Minibinder designs against Corynebacterium PncC

The starting design was a 63-residue minibinder with three helices and a short strand, set against the nicotinamide-nucleotide amidohydrolase PncC from Corynebacterium. All structures and effects on binding were computed, and none was measured.

Target sequence: MPNSVPEDLAAKETAAAISALALEHGFTVATAESLTGGQIATTLAAAEDSSEWFAGSVVSYQTRIKYDVLGVPEGQPVITESAVSTMAEGVAKLMSADATLAVSGCGGPGEQEGQPPGTTWIAARVRGTIRTELHHFPGGPEEILAQTRQRSLELLQALMQATASPDHTTPTAKERP

Starting binder sequence: SDEEIKELVARFSEVFKELKEKYGVVFTVKFFKNMIEQGYISPDQPDPEAFMAAIEELIKSRR

Structure prediction before any mutation:
């Protein structure tokens, strides 16, 4: 039994946390995936009550989909911060979602756009705020996909949490923050 | 109603299949409910082909 890619209790727990946030605060969630091929969407769709918050996904494994559907400028490299940010914004517009994530990276075995396997950009976009990360995940293709899935879910959950609970959203007269 | 939603889903199923094959787009029941609530899909006069055309126009207008 391989120890590196079980279905994972961690991914399911993170998806459950996303579900709780979406139900409590009214988020609609969508994803734009590349190298993970729909695995993130599958994890979110399997979460309890996902029919109340998960609007859908764009699986843009083909670069053409990133250009045509998600709005990455044609001909530009797709394993970049700019591309993954555009993908998160594009899927948000298409799905009318206010909490989205996007992933774009090189799953191997060869390089892509001069990037070695494991090079992965992740974006989360929640209600106008975007955060991006660059990772160099180790291992073979299955390990790269699993790490990408887990980290993207964690980033989305964290940004949803931060956005749902902003510091001092109501002015408190003369209180020390 | 459940039966009306079921019939609407059936009438849109070929459009959803084509959107997935052509553009990689997968919509869920949540998206479908939102479009009805926002008035973009009329349960009384559903028009899957007009919906497909609107989605394609939205996709093309990104560039």
């Amino acid at each position: 039994m391989p120890n590196s890619v079980p279905e994972d209790l961690a991914a399911k727990e993170t998806a459950a946390a996303i579900s709780a946030l979406a139900l409590e605060h009214g988020f609609t969630v969508a994803t734009a995936e590349s190298l993970t091929g729909g695995q993130i969407a599958t994890t979110l769709a399997a979460a309890e009550d996902s029919s109340e918050w998960f609007a859908g996904s764009v699986v843009s494994y083909q670069t053409r989909i990133k250009y045509d559907v998600l709005g990455v400028p044609e001909g530009q490299p797709v394993i970049t911060e700019s591309a993954v940010s555009t993908m998160a914004e594009g899927v948000a517009k298409l799905m009318s979602a206010d909490a989205t994530l996007a992933v774009s990276g090189c799953g191997g075995p060869g390089e892509q756009e001069g990037q070695p396997p494991g090079t992965t950009w992740i974006a989360a976009r929640v209600r106008g705020t975007i955060r991006t990360e660059l990772h160099h995940f180790p291992g073979g293709p299955e390990e790269i996909l699993a790490q990408t899935r887990q980290r993207s879910l964690e980033l989305l959950q964290a940004l949803m949490q931060a956005t749902a609970s902003p510091d001092h959203t109501t002015p408190t007269a003369k209180e020390r923050p | 109603s459940d039966e009306e939603i079921k019939e609407l889903v059936a009438r849109f199923s070929e459009v959803f299949k084509e959107l997935k094959e052509k553009y990689g787009v997968v919509f869920t029941v949540k998206f479908f409910k939102n479009m009805i609530e926002q008035g973009y899909i009329s349960p009384d006069q559903p028009d899957p082909e007009a919906f497909m055309a609107a989605i394609e126009e939205l996709i093309k207008s990104r560039r």

Binder Gly24, Val26 and Thr28 formed backbone hydrogen bonds with target Val59, Ser57 and Ala55, respectively, along an exposed strand edge. Binder Tyr23, Val25, Phe27, Phe31, Leu58 and Ile59 covered a hydrophobic patch around target Val69, Leu94 and Met95. Below, residues belong to the binder unless assigned to the target.

Design 1. The substitutions were p.Lys30Gln, p.Asn34Ser, p.Leu58Met and p.Arg63Met. Lys30, in helix 2, had hydrogen-bonded to the target Glu52 backbone and lain against target residues 52–55. Leu58 had contacted target Leu94, while Asn34 and Arg63 only grazed the surface. The design performed on a par with the start in silico and was set aside. Gln30 lost the hydrogen bond but stayed against the loop, Met58 kept Leu94, and Ser34 and Met63 made no lasting contact. The retained packing may have sufficed.

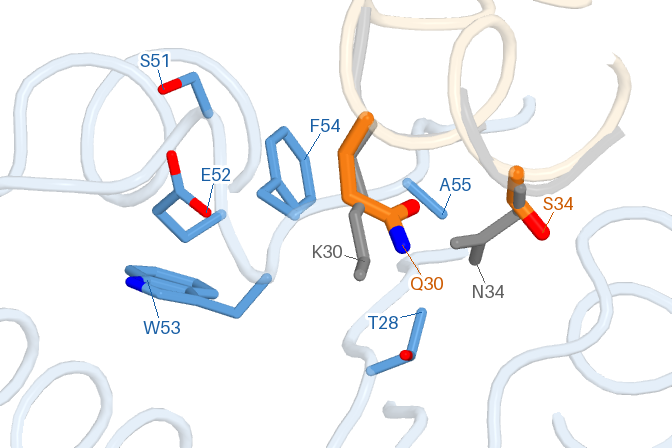
Substitutions p.Lys30Gln and p.Asn34Ser near target Thr28 and Ser51–Ala55, with old side chains gray, new ones orange and target residues blue. These views use one predicted model apiece and draw its polar contacts as dashes; the description keeps to bonds found in a majority of the models.

Design 2. This design combined p.Tyr23Val in helix 1 with p.Val26Leu in the strand. Tyr23 had rested on target Val69, and Val26 had paired with the target Ser57 backbone. It underperformed the start in silico. Both contacts survived, leaving the cause unclear. Valine offers less surface than tyrosine, and leucine favors strands less than valine does, so either could have contributed.

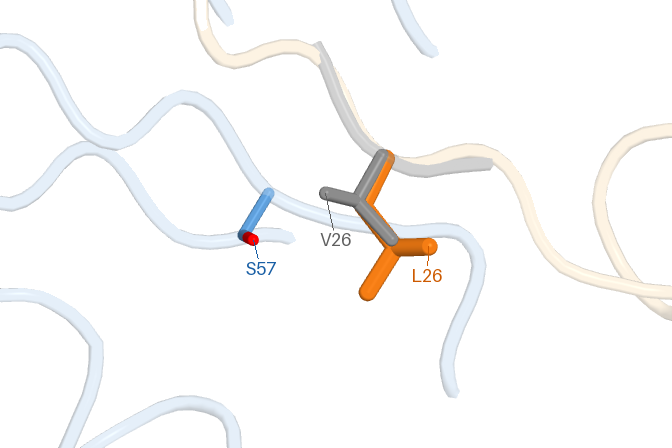
Substitution p.Val26Leu beside target Ser57.

Design 3. In helix 3, p.Arg62Asn replaced an arginine that had hydrogen-bonded to the target Gly90 backbone and leaned on target Gly90 and Lys93. The result outperformed the start by a wide margin in silico and became the best design so far. Asn62 bonded to the backbones of both target Val69 and Gly90. Its short amide probably bridged these sites with little loss of flexibility, while removing a positive charge beside target Lys93.

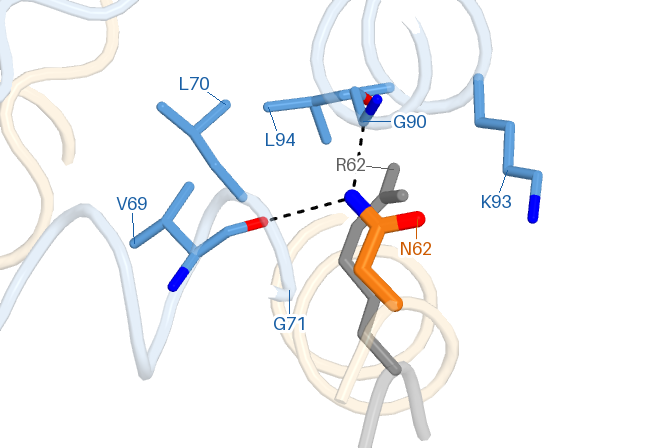
Substitution p.Arg62Asn among target Val69, Leu70, Gly71, Gly90, Lys93 and Leu94.

Design 4. Substitution p.Leu58Phe enlarged a helix 3 residue that now only brushed target Leu94. In silico, the design matched design 3, which was retained. Phe58 lay against target Lys93 and Leu94, and Arg63 gained a salt bridge with target Glu74, but Asn62 lost its bond to target Gly90. These changes may have canceled out.

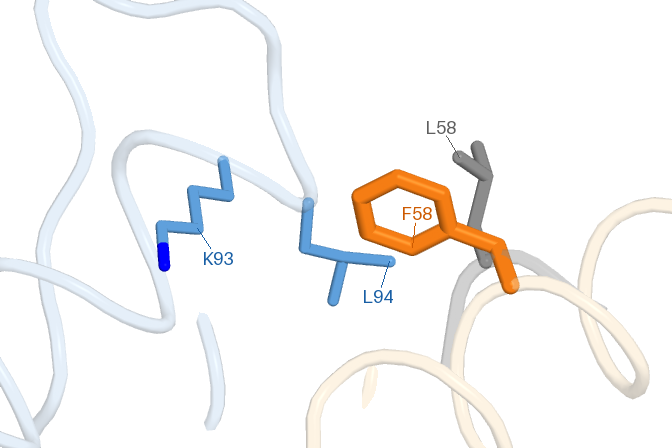
Substitution p.Leu58Phe beside target Lys93 and Leu94.

Design 5. Substitution p.Tyr23Phe removed the hydroxyl from the ring resting on target Val69. This design underperformed design 3 severely in silico, and no reliable bound arrangement emerged. The hydroxyl may have helped position the ring, but it had shown no hydrogen bond to the target, and Val23 had stayed docked without one. The contacts did not explain so large a drop.

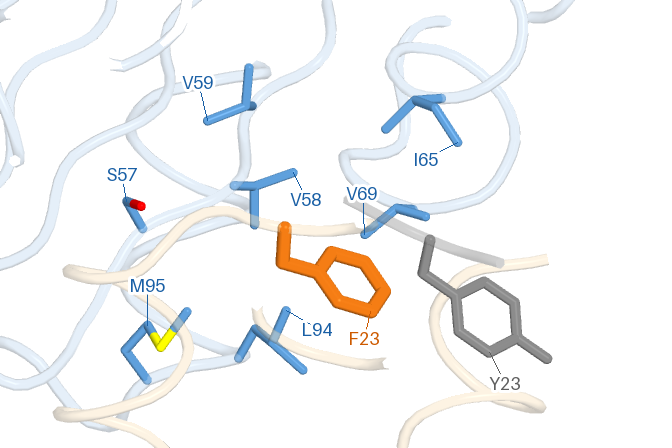
Substitution p.Tyr23Phe, overlaid on the earlier design's pose, near target Ser57, Val59, Ile65, Val69, Leu94 and Met95.

Design 6. Here p.Val26Ile, p.Val29Glu, p.Asn34Ile and p.Leu58Ile came together. Val26 had paired with target Ser57, Val29 and Leu58 had skimmed target Ser51 and Leu94, respectively, and Asn34 had no stable contact. The combination outperformed design 3 in silico, and all four substitutions were carried forward. Ile26 kept the pairing, Glu29 still skimmed Ser51, Ile58 settled onto Leu94, and Ile34 lightly touched target Thr28, Ala55, Met95 and Ser96. Fuller hydrophobic coverage was a plausible cause, though no single substitution could be credited.

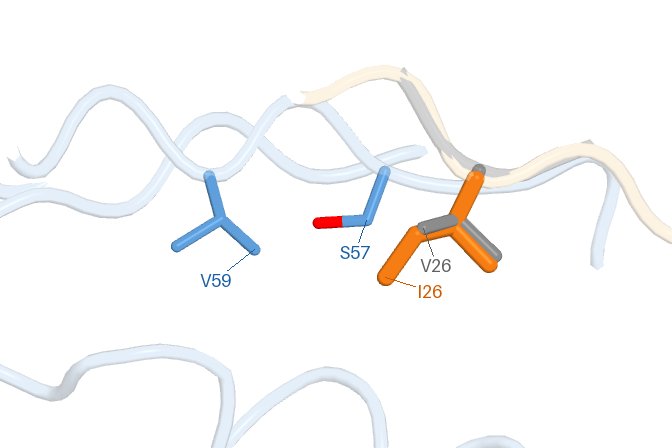
Substitution p.Val26Ile beside target Ser57 and Val59.

Design 7. Substitutions p.Val25Ile and p.Pro46Val changed a strand residue lying on target Leu94 and a loop residue outside the interface. In silico, the pair underperformed design 6. Ile25 reached target Val69 as well as Leu94, while Val46 stayed clear. Crowding by the extra carbon or a looser loop without proline could have been responsible.

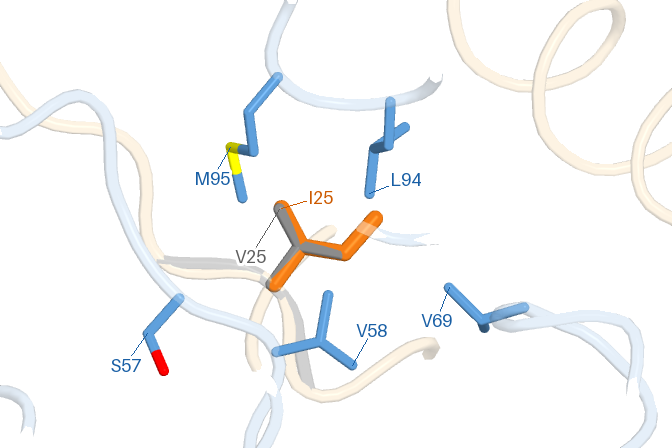
Substitution p.Val25Ile near target Ser57, Val58, Val69, Leu94 and Met95.

Design 8. Substitution p.Ser42Asp added a negative charge at a loop position with no lasting target contact. Performance was essentially unchanged in silico, and design 6 stood. Asp42 also stayed off the target, which probably explained the tolerance.

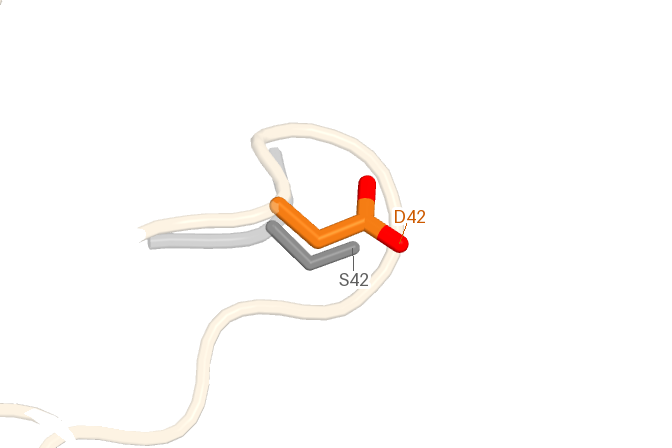
Substitution p.Ser42Asp, with no target residue close enough to draw.

Design 9. Substitutions p.Ser13Gly and p.Thr28Gly removed two side chains. Ser13, in helix 1, lay outside the interface, whereas Thr28 had packed against target Phe54 and Ala55 and bonded to their backbones. The design was level with design 6 in silico and was not kept. Gly28 preserved the main-chain bond to Ala55, and Gly13 made no contact. Lys30 traded its bond to target Glu52 and packing on Ala55 for a main-chain bond to Phe54, while Lys22 and Glu29 engaged target Arg64 and Ser51, respectively. These adjustments may have compensated for the missing threonine.

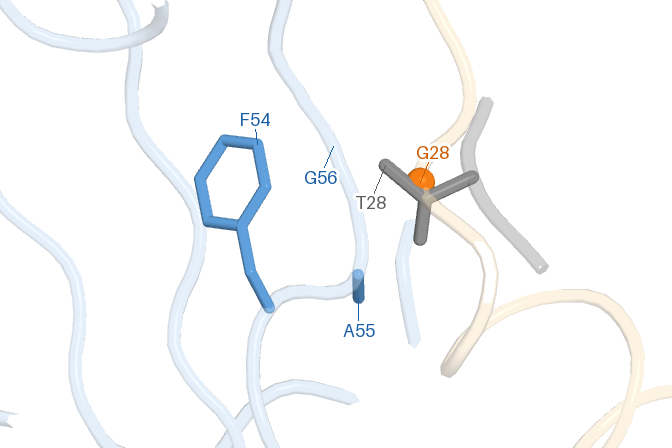
Substitution p.Thr28Gly beside target Phe54, Ala55 and Gly56.

Design 10. This design carried p.Gln38Val and p.Asn62Gly. Gln38, in helix 2, had hydrogen-bonded to target Ser96, and Asn62 had bridged target Val69 and Gly90. It underperformed design 6 heavily in silico. Neither new residue held the target, and Ser61 lost its bond to target Lys93. The loss of these polar anchors was the likely cause, although their shares could not be separated.

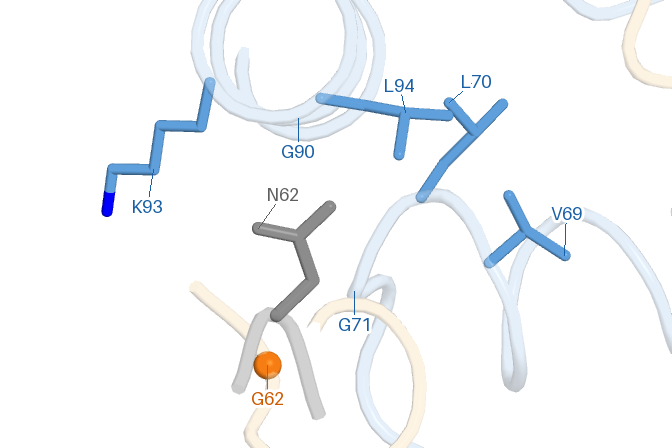
Substitution p.Asn62Gly among target Val69, Gly71, Gly90, Lys93 and Leu94.

Design 11. Substitutions p.Thr28Asn, p.Lys30Arg, p.Phe31Leu and p.Ile34Asp reworked the region around helix 2. Thr28 and Lys30 had gripped the target loop at residues 52–55, Phe31 had covered target Ala55 and Met95, and Ile34 had touched both lightly. In silico, the result underperformed design 6 by a large margin. Asn28 kept most contacts, but Leu31 moved onto target Ser51, which Arg30 and Asp34 merely grazed. Ile59 gained target Leu94, and Ser61 lost its bond to target Lys93. Helix 2 had apparently shifted, perhaps because a smaller side chain and a new charge suited the hydrophobic patch poorly.

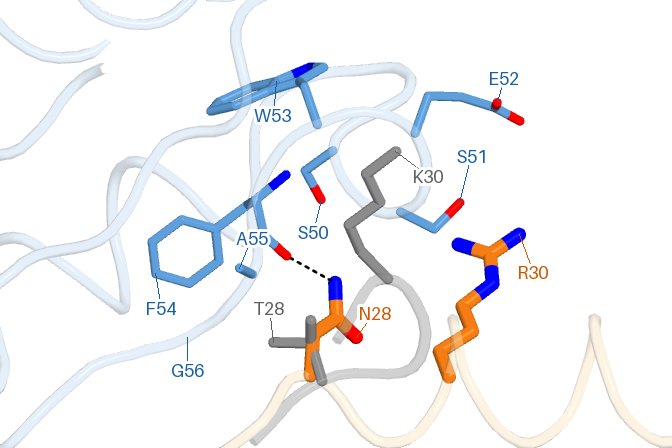
Substitutions p.Thr28Asn and p.Lys30Arg along target Ser50–Gly56.

Design 12. Substitution p.Phe32Leu altered a helix 2 residue with no persistent target contact. The design tied with design 6 in silico and was left aside. Leu32 likewise stayed out of the interface, and was presumably an adequate hydrophobic replacement within the binder.

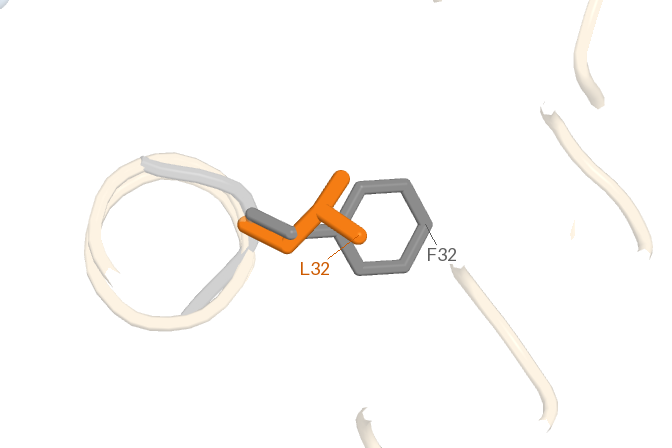
Substitution p.Phe32Leu, with no target residue within drawing range.

Design 13. Tyrosines were introduced by p.Ile26Tyr and p.Phe31Tyr. Ile26 had paired with target Ser57, and Phe31 had covered target Ala55 and Met95. Design 6 remained ahead only by precedence, as the two performed alike in silico. The old contacts persisted, Tyr26 added packing on target Val59, and Tyr31 bonded to the target Leu94 backbone. The cost of taking polar hydroxyls out of water may have offset these additions.

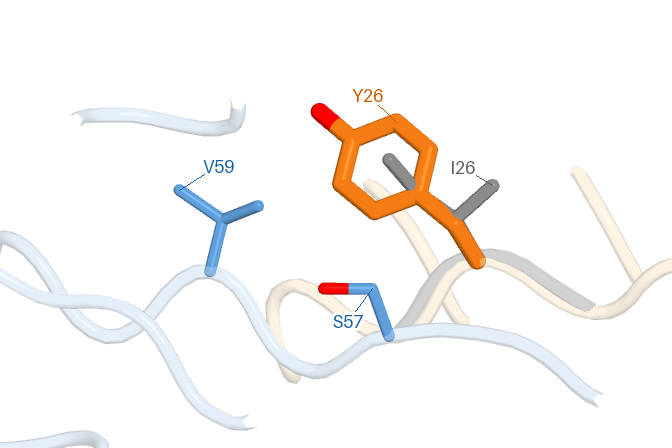
Substitution p.Ile26Tyr beside target Ser57 and Val59.

Design 14. Substitutions p.Ile34Tyr and p.Asn62His replaced a light contact around target Met95 and the bridge between target Val69 and Gly90. The design underperformed design 6 in silico. Tyr34 touched and hydrogen-bonded to target Ser96. His62 kept the Val69 bond but only packed against target Gly90 and Lys93, and Ser61 lost its Lys93 bond. The ring probably fitted this site less well than the amide, though Tyr34 could also have contributed.

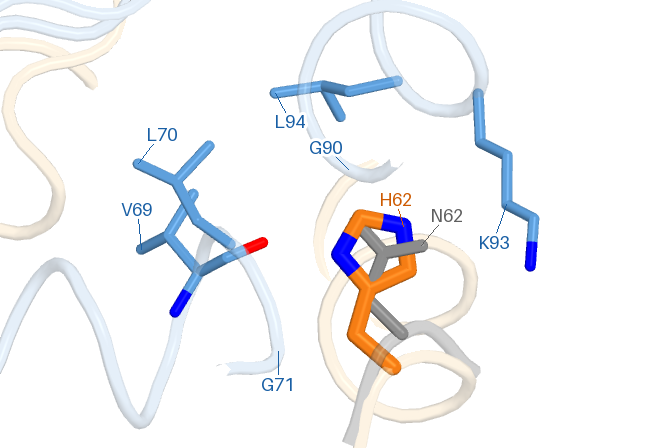
Substitution p.Asn62His among target Val69, Gly71, Gly90, Lys93 and Leu94.

Design 15. This set comprised p.Thr28Ser, p.Gln45Asn, p.Ala54Ile and p.Ser61Glu. Thr28 had held target Phe54 and Ala55, Ser61 had bonded to target Lys93, and the other two lay outside the interface. No clear difference from design 6 appeared in silico, so the set was dropped. Ser28 kept the hydrogen bonds, while Asn45, Ile54 and Glu61 made no stable contact. New contacts, including a salt bridge from Lys33 to target Glu52, may have balanced the lost Lys93 bonds.

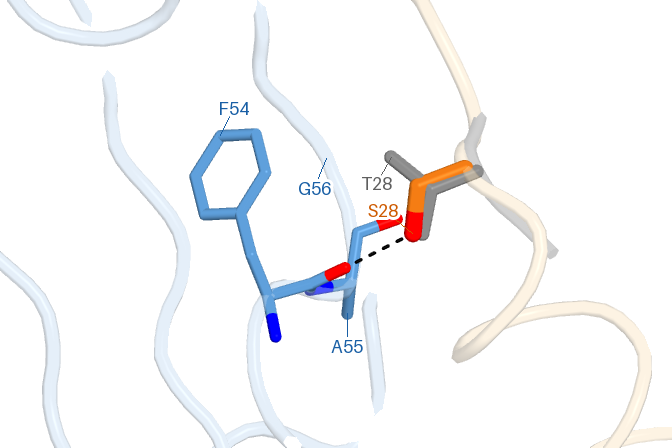
Substitution p.Thr28Ser beside target Phe54, Ala55 and Gly56.

Design 16. Substitutions p.Phe16Ala and p.Met52Val shrank residues in helices 1 and 3, neither in steady contact with the target. The design outperformed design 6 in silico and was kept. Both new residues stayed off the target, and Val25 lost its packing on target Leu94. The contacts did not account for the gain, which may have come from repacking within the binder.

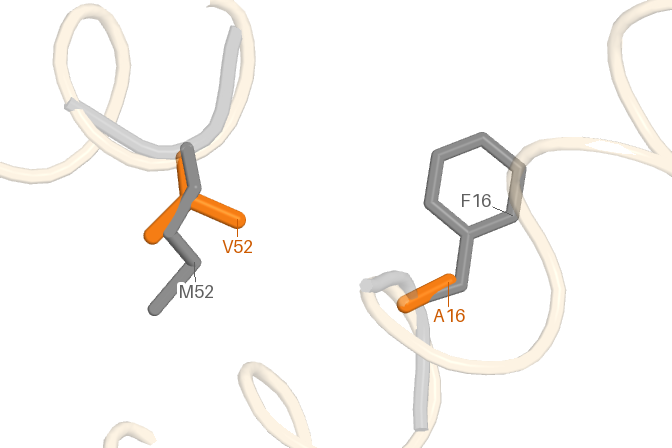
Substitutions p.Phe16Ala and p.Met52Val, with no target residue near enough to show.

Design 16 was the best overall, far outperforming the start in silico with a confidently predicted interface. It carried p.Phe16Ala, p.Val26Ile, p.Val29Glu, p.Asn34Ile, p.Met52Val, p.Leu58Ile and p.Asn62Asn's defining amide, introduced by p.Arg62Asn.

Final binder sequence: SDEEIKELVARFSEVAKELKEKYGVIFTEKFFKIMIEQGYISPDQPDPEAFVAAIEEIIKSNR

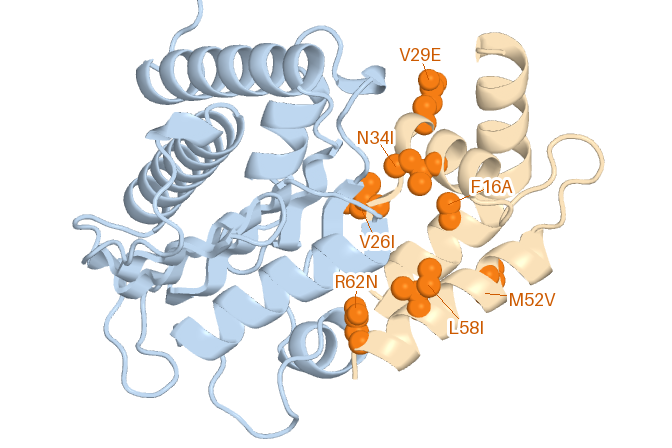
The final complex, with the target pale blue, the binder pale orange and side chains differing from the start as orange spheres.

The predictions favored a binder that paired its backbone at positions 24, 26 and 28 with target Val59, Ser57 and Ala55, with some freedom in the side chains at 26 and 28. Over target Val69, Leu94 and Met95, they favored Tyr23, aromatic rings at 27 and 31, and aliphatic residues at 58 and 59. Polar anchors completed the interface: Lys30 at the target Glu52 loop, Gln38 at target Ser96 and, with the clearest support, the short amide of Asn62 between the target Val69 and Gly90 backbones. The predictions argued against phenylalanine at 23 and arginine at 62 and, from combined substitutions only, against glycine or histidine at 62 or a smaller residue at 31 alongside a charge at 34. Extra contacts alone did not reliably improve predicted binding.